Editing a nanobody against a bacterial acylphosphatase

The target is acylphosphatase from a Deltaproteobacteria bacterium.

Target sequence: MRENDKKAFRFKVTGRVQGVAYRYYAQKKANELGVNGWIRNLSDGSVEGVVEGEEDAAIGFITWCKEGPRMAIVESIDIEPIEVEGFTEFSIKS

Starting nanobody, numbered sequentially: QVQLVESGGGLVQAGGSLRLSCAASGATFRIGITTWFRQAPGKEREFVAAVDWDGIIKTYLPSVKGRFTISRDNAKNTVYLQMSSLKPEDTAVYYCGGTVSTRYSFFKNPDYWGQGTQVTVSS

Predicted structure:
């Protein structure tokens, strides 16, 4: 009985991460990994969001965020465990 | 085969700063996650901060976010915990731990532990 192994993390990605299609490719990666949540640009030039899903998949998503799309340059990622909210998709917010 | 040695603890007044160091020796340490924990008398060991091997992914206990900064100097095989705006409740023995890193072990218990360094914050 291995239900309810969902985890959720807030993340903030700093670097050259806006204007490089970061959110589009993050959504694509989230769908590939089967994780849900959201992602948005912040006015300080960073990108933030929430990822929710099976623990290995959610950590896999965060690990992909270190690379990002080809034109991105990621300098740091802050993460924080949070309560599961029950997202049903991975959406891009403005 | 991996030794971790903490240093930099001591007595400091509230509002003060300390920088803890976690120096690794022996087998290669840079392929891992370094985690700081703390334990006050009569309490369970508490996660404080962690950083991955290249220094990019970091996480903090909410109560220390904005006051503590974890960083990594791979040339020295050393991880630092810069503690600022210290409060009496930060008083504890601080331990560093090392995990043979994979992306899936970031929040799990370390494989290696240091001996600890005492931090005492007086009011």
């Amino acid at each position: 009985m291995r239900e309810n192994d969902k985890k959720a993390f807030r993340f903030k990605v700093t670097g050259r991460v806006q204007g490089v299609a970061y959110r589009y490719y993050a959504q694509k990666k989230a769908n590939e990994l089967g994780v849900n949540g959201w992602i948005r640009n912040l006015s300080d030039g960073s990108v933030e969001g929430v990822v929710e899903g099976e623990e290995d998949a959610a950590i896999g998503f965060i690990t992909w965020c270190k690379e990002g799309p080809r034109m991105a340059i990621v300098e740091s990622i802050d993460i924080e465990p949070i309560e599961v909210e029950g997202f049903t998709e991975f959406s891009i917010k403005s | 085969q991996v030794q971790l040695v903490e240093s930099g603890g001591g007595l400091v007044q509230a509002g003060g700063s300390l920088r803890l160091s976690c120096a690794a020796s022996g087998a290669t340490f840079r392929i891992g996650i370094t985690t700081w924990f703390r334990q006050a008398p009569g309490k369970e060991r508490e996660f404080v901060a962690a950083v991955d091997w290249d220094g990019i992914i970091k996480t903090y206990l909410p109560s220390v976010k904005g006051r503590f900064t974890i960083s990594r100097d791979n040339a020295k095989n050393t991880v630092y915990l810069q503690m600022s705006s210290l409060k009496p409740e930060d008083t504890a023995v601080y331990y560093c731990g090392g995990t043979v890193s994979t992306r899936y072990s970031f929040f799990k218990n370390p494989d290696y532990w240091g001996q600890g360094t005492q931090v005492t914050v007086s009011s």

All structures and binding outcomes here were computed, not measured.

The first variant, I56P/Y104R, was predicted to diminish binding sharply. Originally, I56 in the binder's CDR2 lay against target S76 and I77 and shared a backbone hydrogen bond with I77, while Y104 in CDR3 rested on target I59. The variant could not be placed reliably. Proline may have distorted the backbone pairing, or arginine may have suited the nonpolar contact poorly.

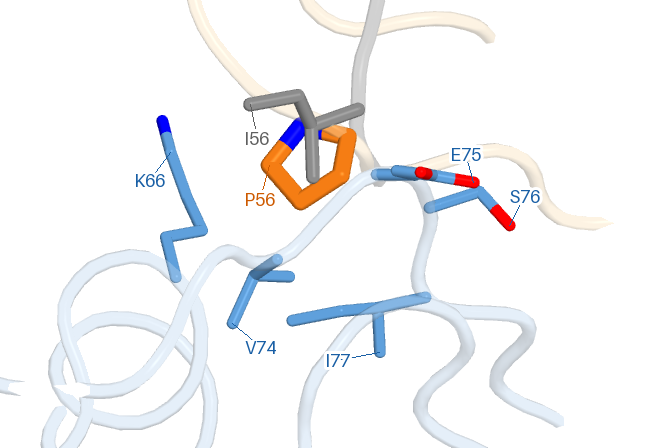
I56P overlaid on the earlier pose near target S76 and I77, with the old side chain gray, the new one orange and target residues blue. The close-ups each come from a single predicted structure, whose polar contacts are dashed; some don't hold up in repeat predictions, and the text doesn't count them.

With I57A/K58N, the modelled interface deteriorated badly and no dependable pose emerged. Binder I57 had nestled against target K66, I77 and I79, and binder K58 had paired backbones with target I77 and I79. Alanine would leave much of the isoleucine's space empty, and asparagine is less inclined to form a strand.

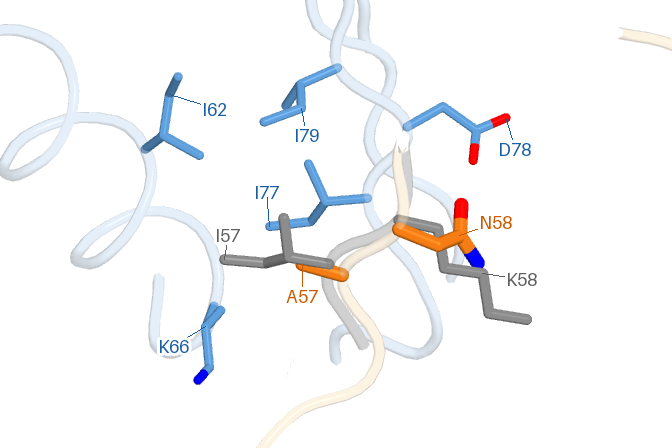
I57A/K58N overlaid on the earlier pose near target K66, I77 and I79.

D52L/T59N/Y104W brought a large predicted loss of binding, with the docking left uncertain. In CDR2, D52 had formed a salt bridge with target K66, which leucine cannot do. Binder T59 had both touched target I79 and hydrogen-bonded to its backbone, a fit asparagine might not reproduce. Tryptophan also added bulk at 104.

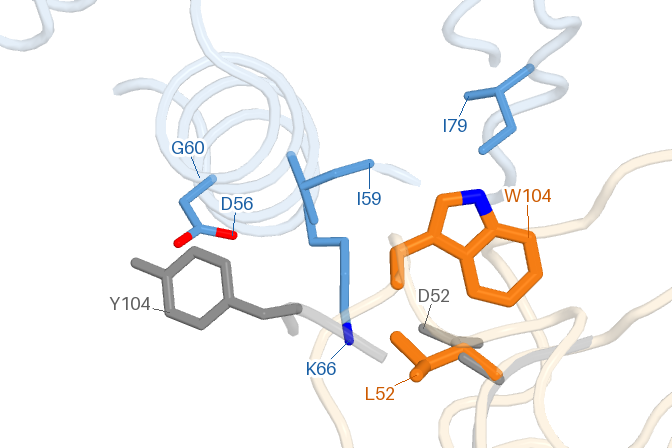
Y104W and D52L overlaid on the earlier pose near target I59 and K66.

I57M/Y104V was also predicted to diminish binding greatly, and gave no trustworthy complex. Both new residues were hydrophobic, so shape may have mattered. Methionine lacks the branching that had fitted beside target I77 and I79, and valine might not reach target I59.

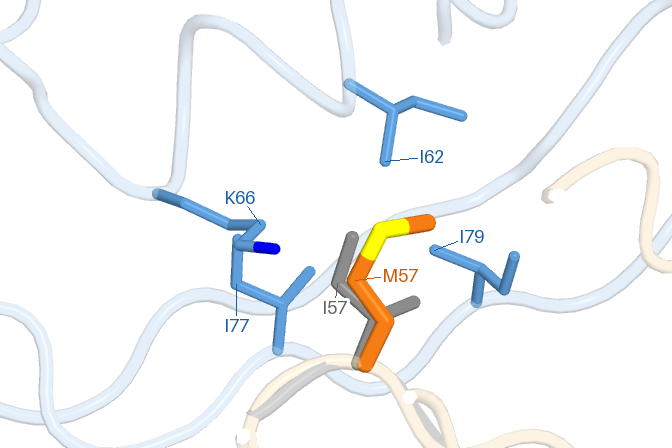
I57M overlaid on the earlier pose near target I62, K66, I77 and I79.

The modelled interface deteriorated severely under I56T/Y104D, leaving the binder's position unresolved. Threonine offered less nonpolar surface to target S76 and I77. Aspartate would put a negative charge near target I59, on a helix that already carries E55 and D56.

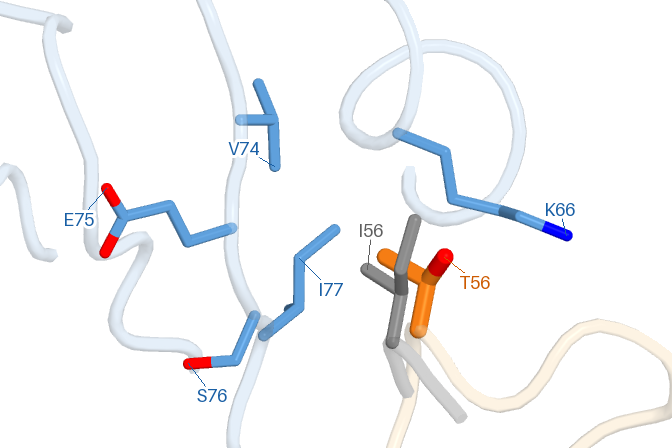
I56T near target S76 and I77.

For Y104N/F107V, predicted binding fell steeply and the pose became unreliable. Binder F107, in CDR3, had covered target F9 and P81. Removing its ring along with the one beside target I59 probably left the loop too little surface to bury.

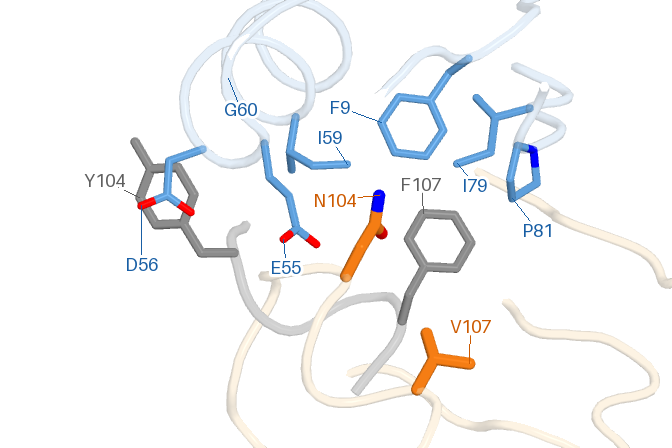
Y104N/F107V overlaid on the earlier pose near target F9, I59 and P81.

F29D/I33T/T102S was predicted to boost binding, and became the best design so far. Binder positions 29 and 33 in CDR1 and 102 in CDR3 had no lasting contact with the target before or after. The contacts therefore did not explain the gain, though an effect on loop shape was possible.

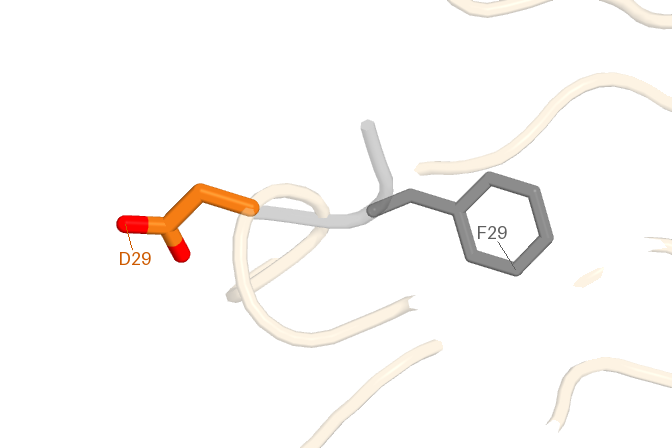
F29D, with the old binder overlaid on the new pose and no target residue close enough to draw.

On that background, K58R/Y104F improved the modelled interface greatly. Binder R58 kept the backbone bonds to target I77 and I79 and added a salt bridge with target D78. Without the tyrosine hydroxyl, the ring at 104 moved from target I59 to I79. Binder R103 now lay against target I59 and hydrogen-bonded to the backbone of target D56, while binder F106 shifted from target I79 to P81. Both the new charge pair and the rearranged CDR3 could have contributed. All five edits were carried forward in the best design so far.

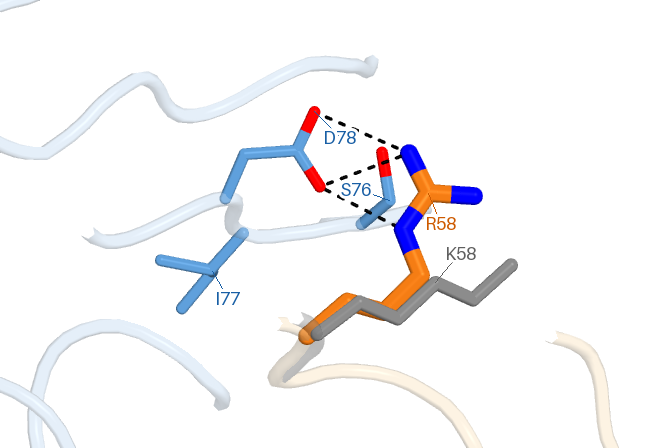
K58R near target S76, I77 and D78.

D52M/I56D was predicted to diminish binding heavily, and no convincing pose remained. Methionine gave up the salt bridge to target K66. Binder I56 had been touching target K66, S76 and I77, and an aspartate there evidently did not compensate, perhaps because that spot needed nonpolar cover.

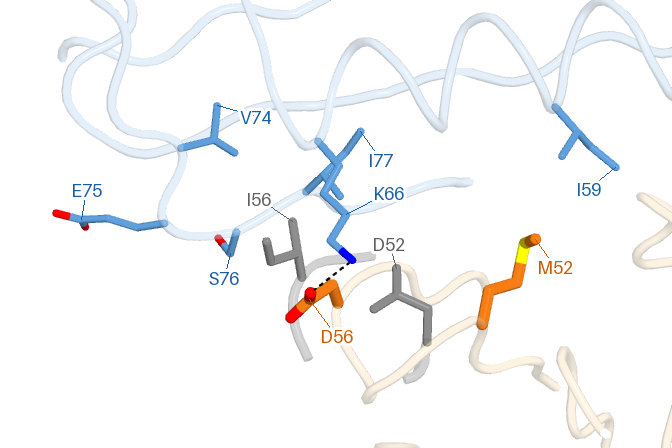
I56D and D52M near target K66, S76 and I77.

I57P/F107Y made the modelled interface deteriorate drastically, with no credible placement. Binder I57 had filled a patch formed by target I62, K66, I77 and I79, and proline would both shrink that contact and constrain the pairing strand. Tyrosine added a polar group to the ring that had met target F9.

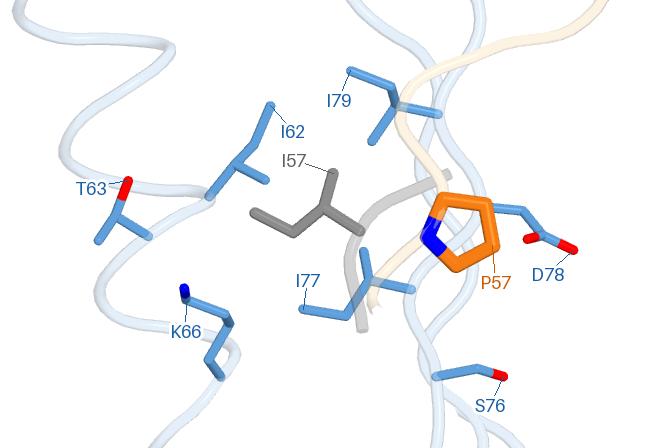
I57P overlaid on the earlier pose near target I62, K66, I77 and I79.

A large drop in predicted binding followed D52E/I56L/F104K, whose pose was also uncertain. The CDR2 edits were conservative, but they lengthened the acid facing target K66 and moved the branch point beside target I77. Lysine replaced the ring on target I79 with a charged chain, arguably the harshest change.

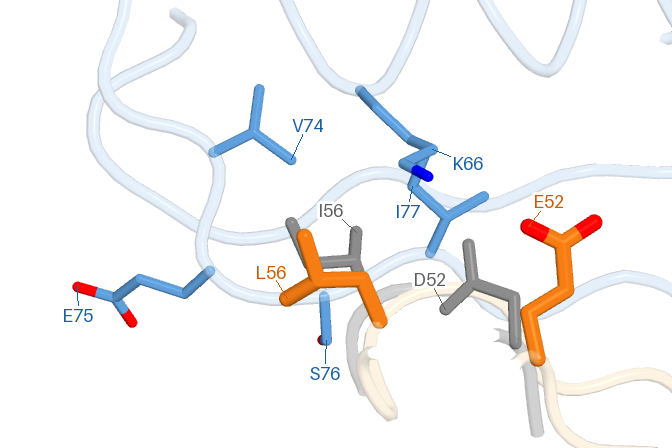
I56L and D52E near target K66, S76 and I77.

With I56F/F104Y, the modelled interface deteriorated markedly, although the binder still docked. Binder F56 kept its backbone bond to target I77 and its contact with K66, but leaned on V74 and E75 instead of S76 and I77. Binder R58 gained a hydrogen bond to target S76. The restored tyrosine returned to target I59, R103 lost its hold on the target helix, and F106 left target P81. This reversal suggested that the hydroxyl at 104 influenced how CDR3 settled.

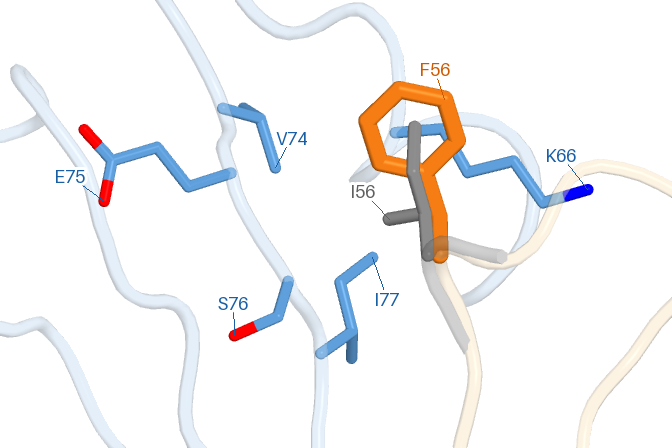
I56F near target K66, V74, E75, S76 and I77.

W53D/D54Q left predicted binding about the same, so the best design so far was retained. CDR2 position 53 only grazed target K66 with either side chain. Binder Q54 replaced a salt bridge to that lysine with a hydrogen bond, which seemed sufficient with binder D52 still present.

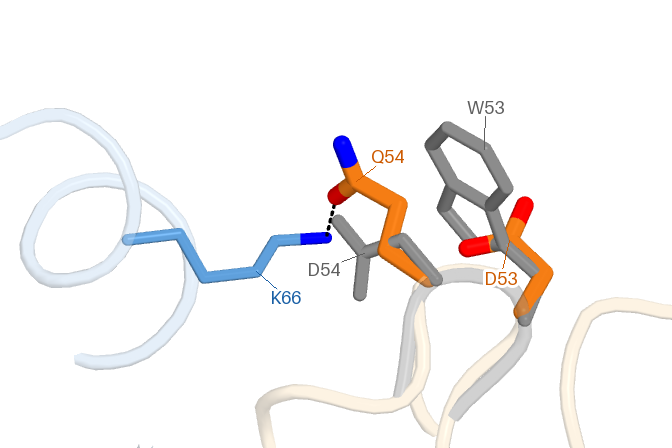
D54Q and W53D near target K66.

The modelled interface also held steady with W53S/R58K/R103T, which was not adopted. Binder S53 made no regular contact, and K58 kept the backbone pairing but lost the bridge to target D78. Binder T103 only brushed target I59 and lacked the bond to target D56, while F106 regained target I79. Both arginines thus looked dispensable, hinting that F104 mattered more to the earlier gain.

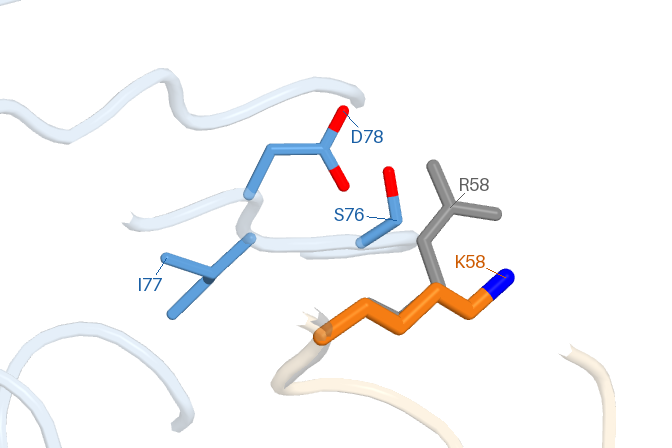
R58K near target S76, I77 and D78.

I56F/R103F/F106Y was predicted to diminish binding substantially. Binder F56 again turned toward target V74 and E75. Binder F103 left the helix for target I79, and F104 now met target F9, I59 and I62. Binder Y106 scarcely reached target P81, where phenylalanine had covered both F9 and P81, and binder I57 lost target I62. The added rings apparently displaced useful packing.

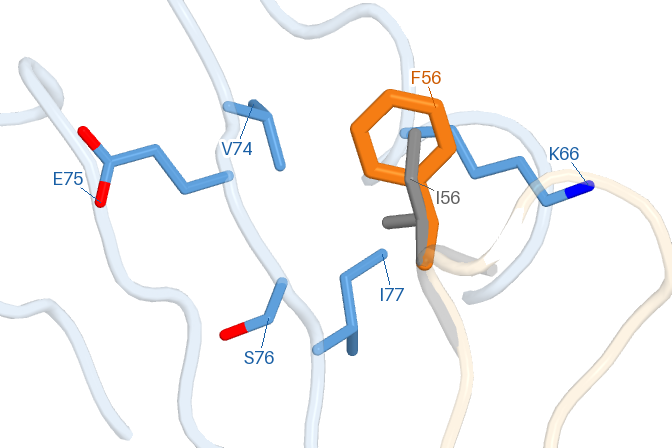
I56F near target V74, E75, S76 and I77.

D54P/T59S caused a major deterioration of the modelled interface. Binder P54 hardly contacted target K66, whereas S59 kept both the hydrogen bond and the packing with target I79. Binder R58 gained a bond to target S76, and F106 touched target I79. Since glutamine had been tolerated at 54, proline's rigidity and lack of a polar group were the likelier cause, though the missing methyl at 59 could have contributed.

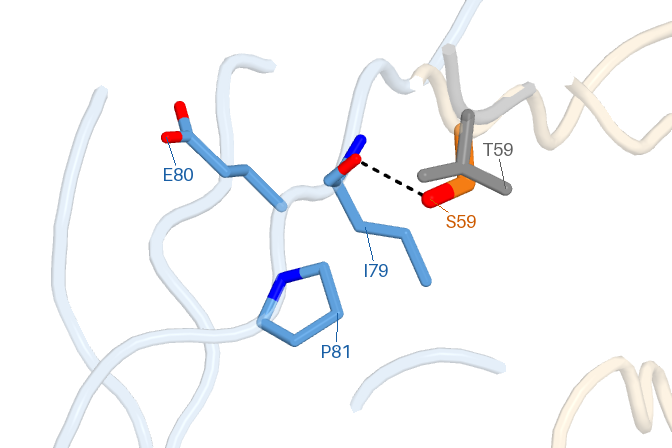
T59S near target I79, E80 and P81.

Predicted binding fell sharply with D52K/R103S/F106Y, and no reliable pose was found. Lysine at 52 would face target K66 with a like charge. Serine shortened the side chain on target I59, much as the tolerated threonine had, and tyrosine added polarity beside target F9 and P81.

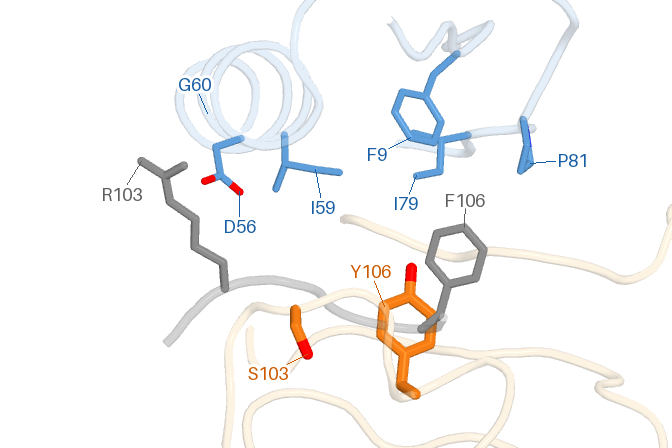
R103S/F106Y overlaid on the earlier pose near target F9, D56, I59 and P81.

I57E/R58K was predicted to diminish binding profoundly, leaving the complex ill defined. Lysine at 58 had already been tolerated, so suspicion fell on glutamate, which would bury a charge among target I62, I77 and I79.

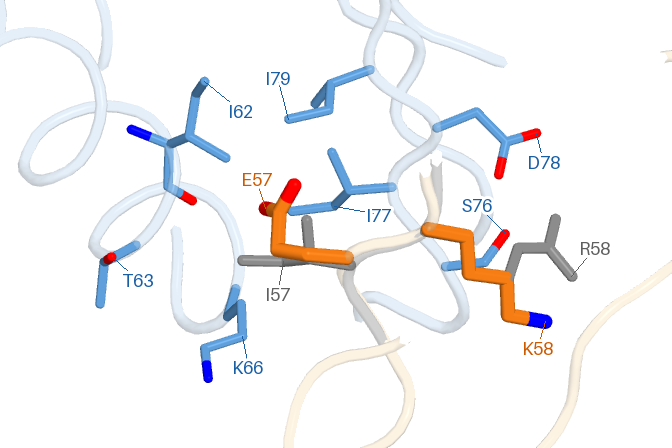
I57E/R58K overlaid on the earlier pose near target I62, I77, D78 and I79.

The best design overall was F29D/I33T/K58R/T102S/Y104F, with a confidently modelled interface and predicted binding far better than the start.

Final sequence: QVQLVESGGGLVQAGGSLRLSCAASGATDRIGTTTWFRQAPGKEREFVAAVDWDGIIRTYLPSVKGRFTISRDNAKNTVYLQMSSLKPEDTAVYYCGGTVSSRFSFFKNPDYWGQGTQVTVSS

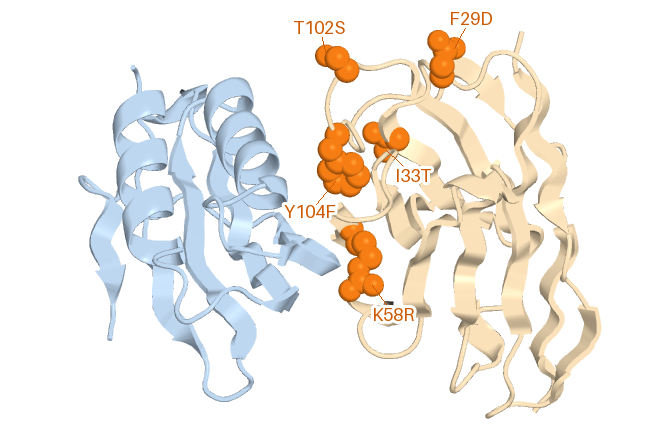
The final complex, with the target pale blue, the binder pale orange and the changed side chains as orange spheres.

Because edits always came in groups, preferences at single positions remain inferences. The predictions favored a CDR2 strand paired with the backbone of target I77 and I79, with branched isoleucines at binder 56 and 57, arginine or lysine at 58, and threonine at 59. Near target K66 they favored aspartate at 52 and a hydrogen-bonding side chain at 54, while 53 was permissive. Framework K65, never edited, added a salt bridge to target E80.

In CDR3, the predictions favored phenylalanines at 104, 106 and 107 over the nonpolar surface of target I79, P81 and F9, with arginine or threonine acceptable at 103. They disfavored variants with proline in CDR2, replacements for D52, I56 or I57, or polar groups in place of those plain aromatic rings.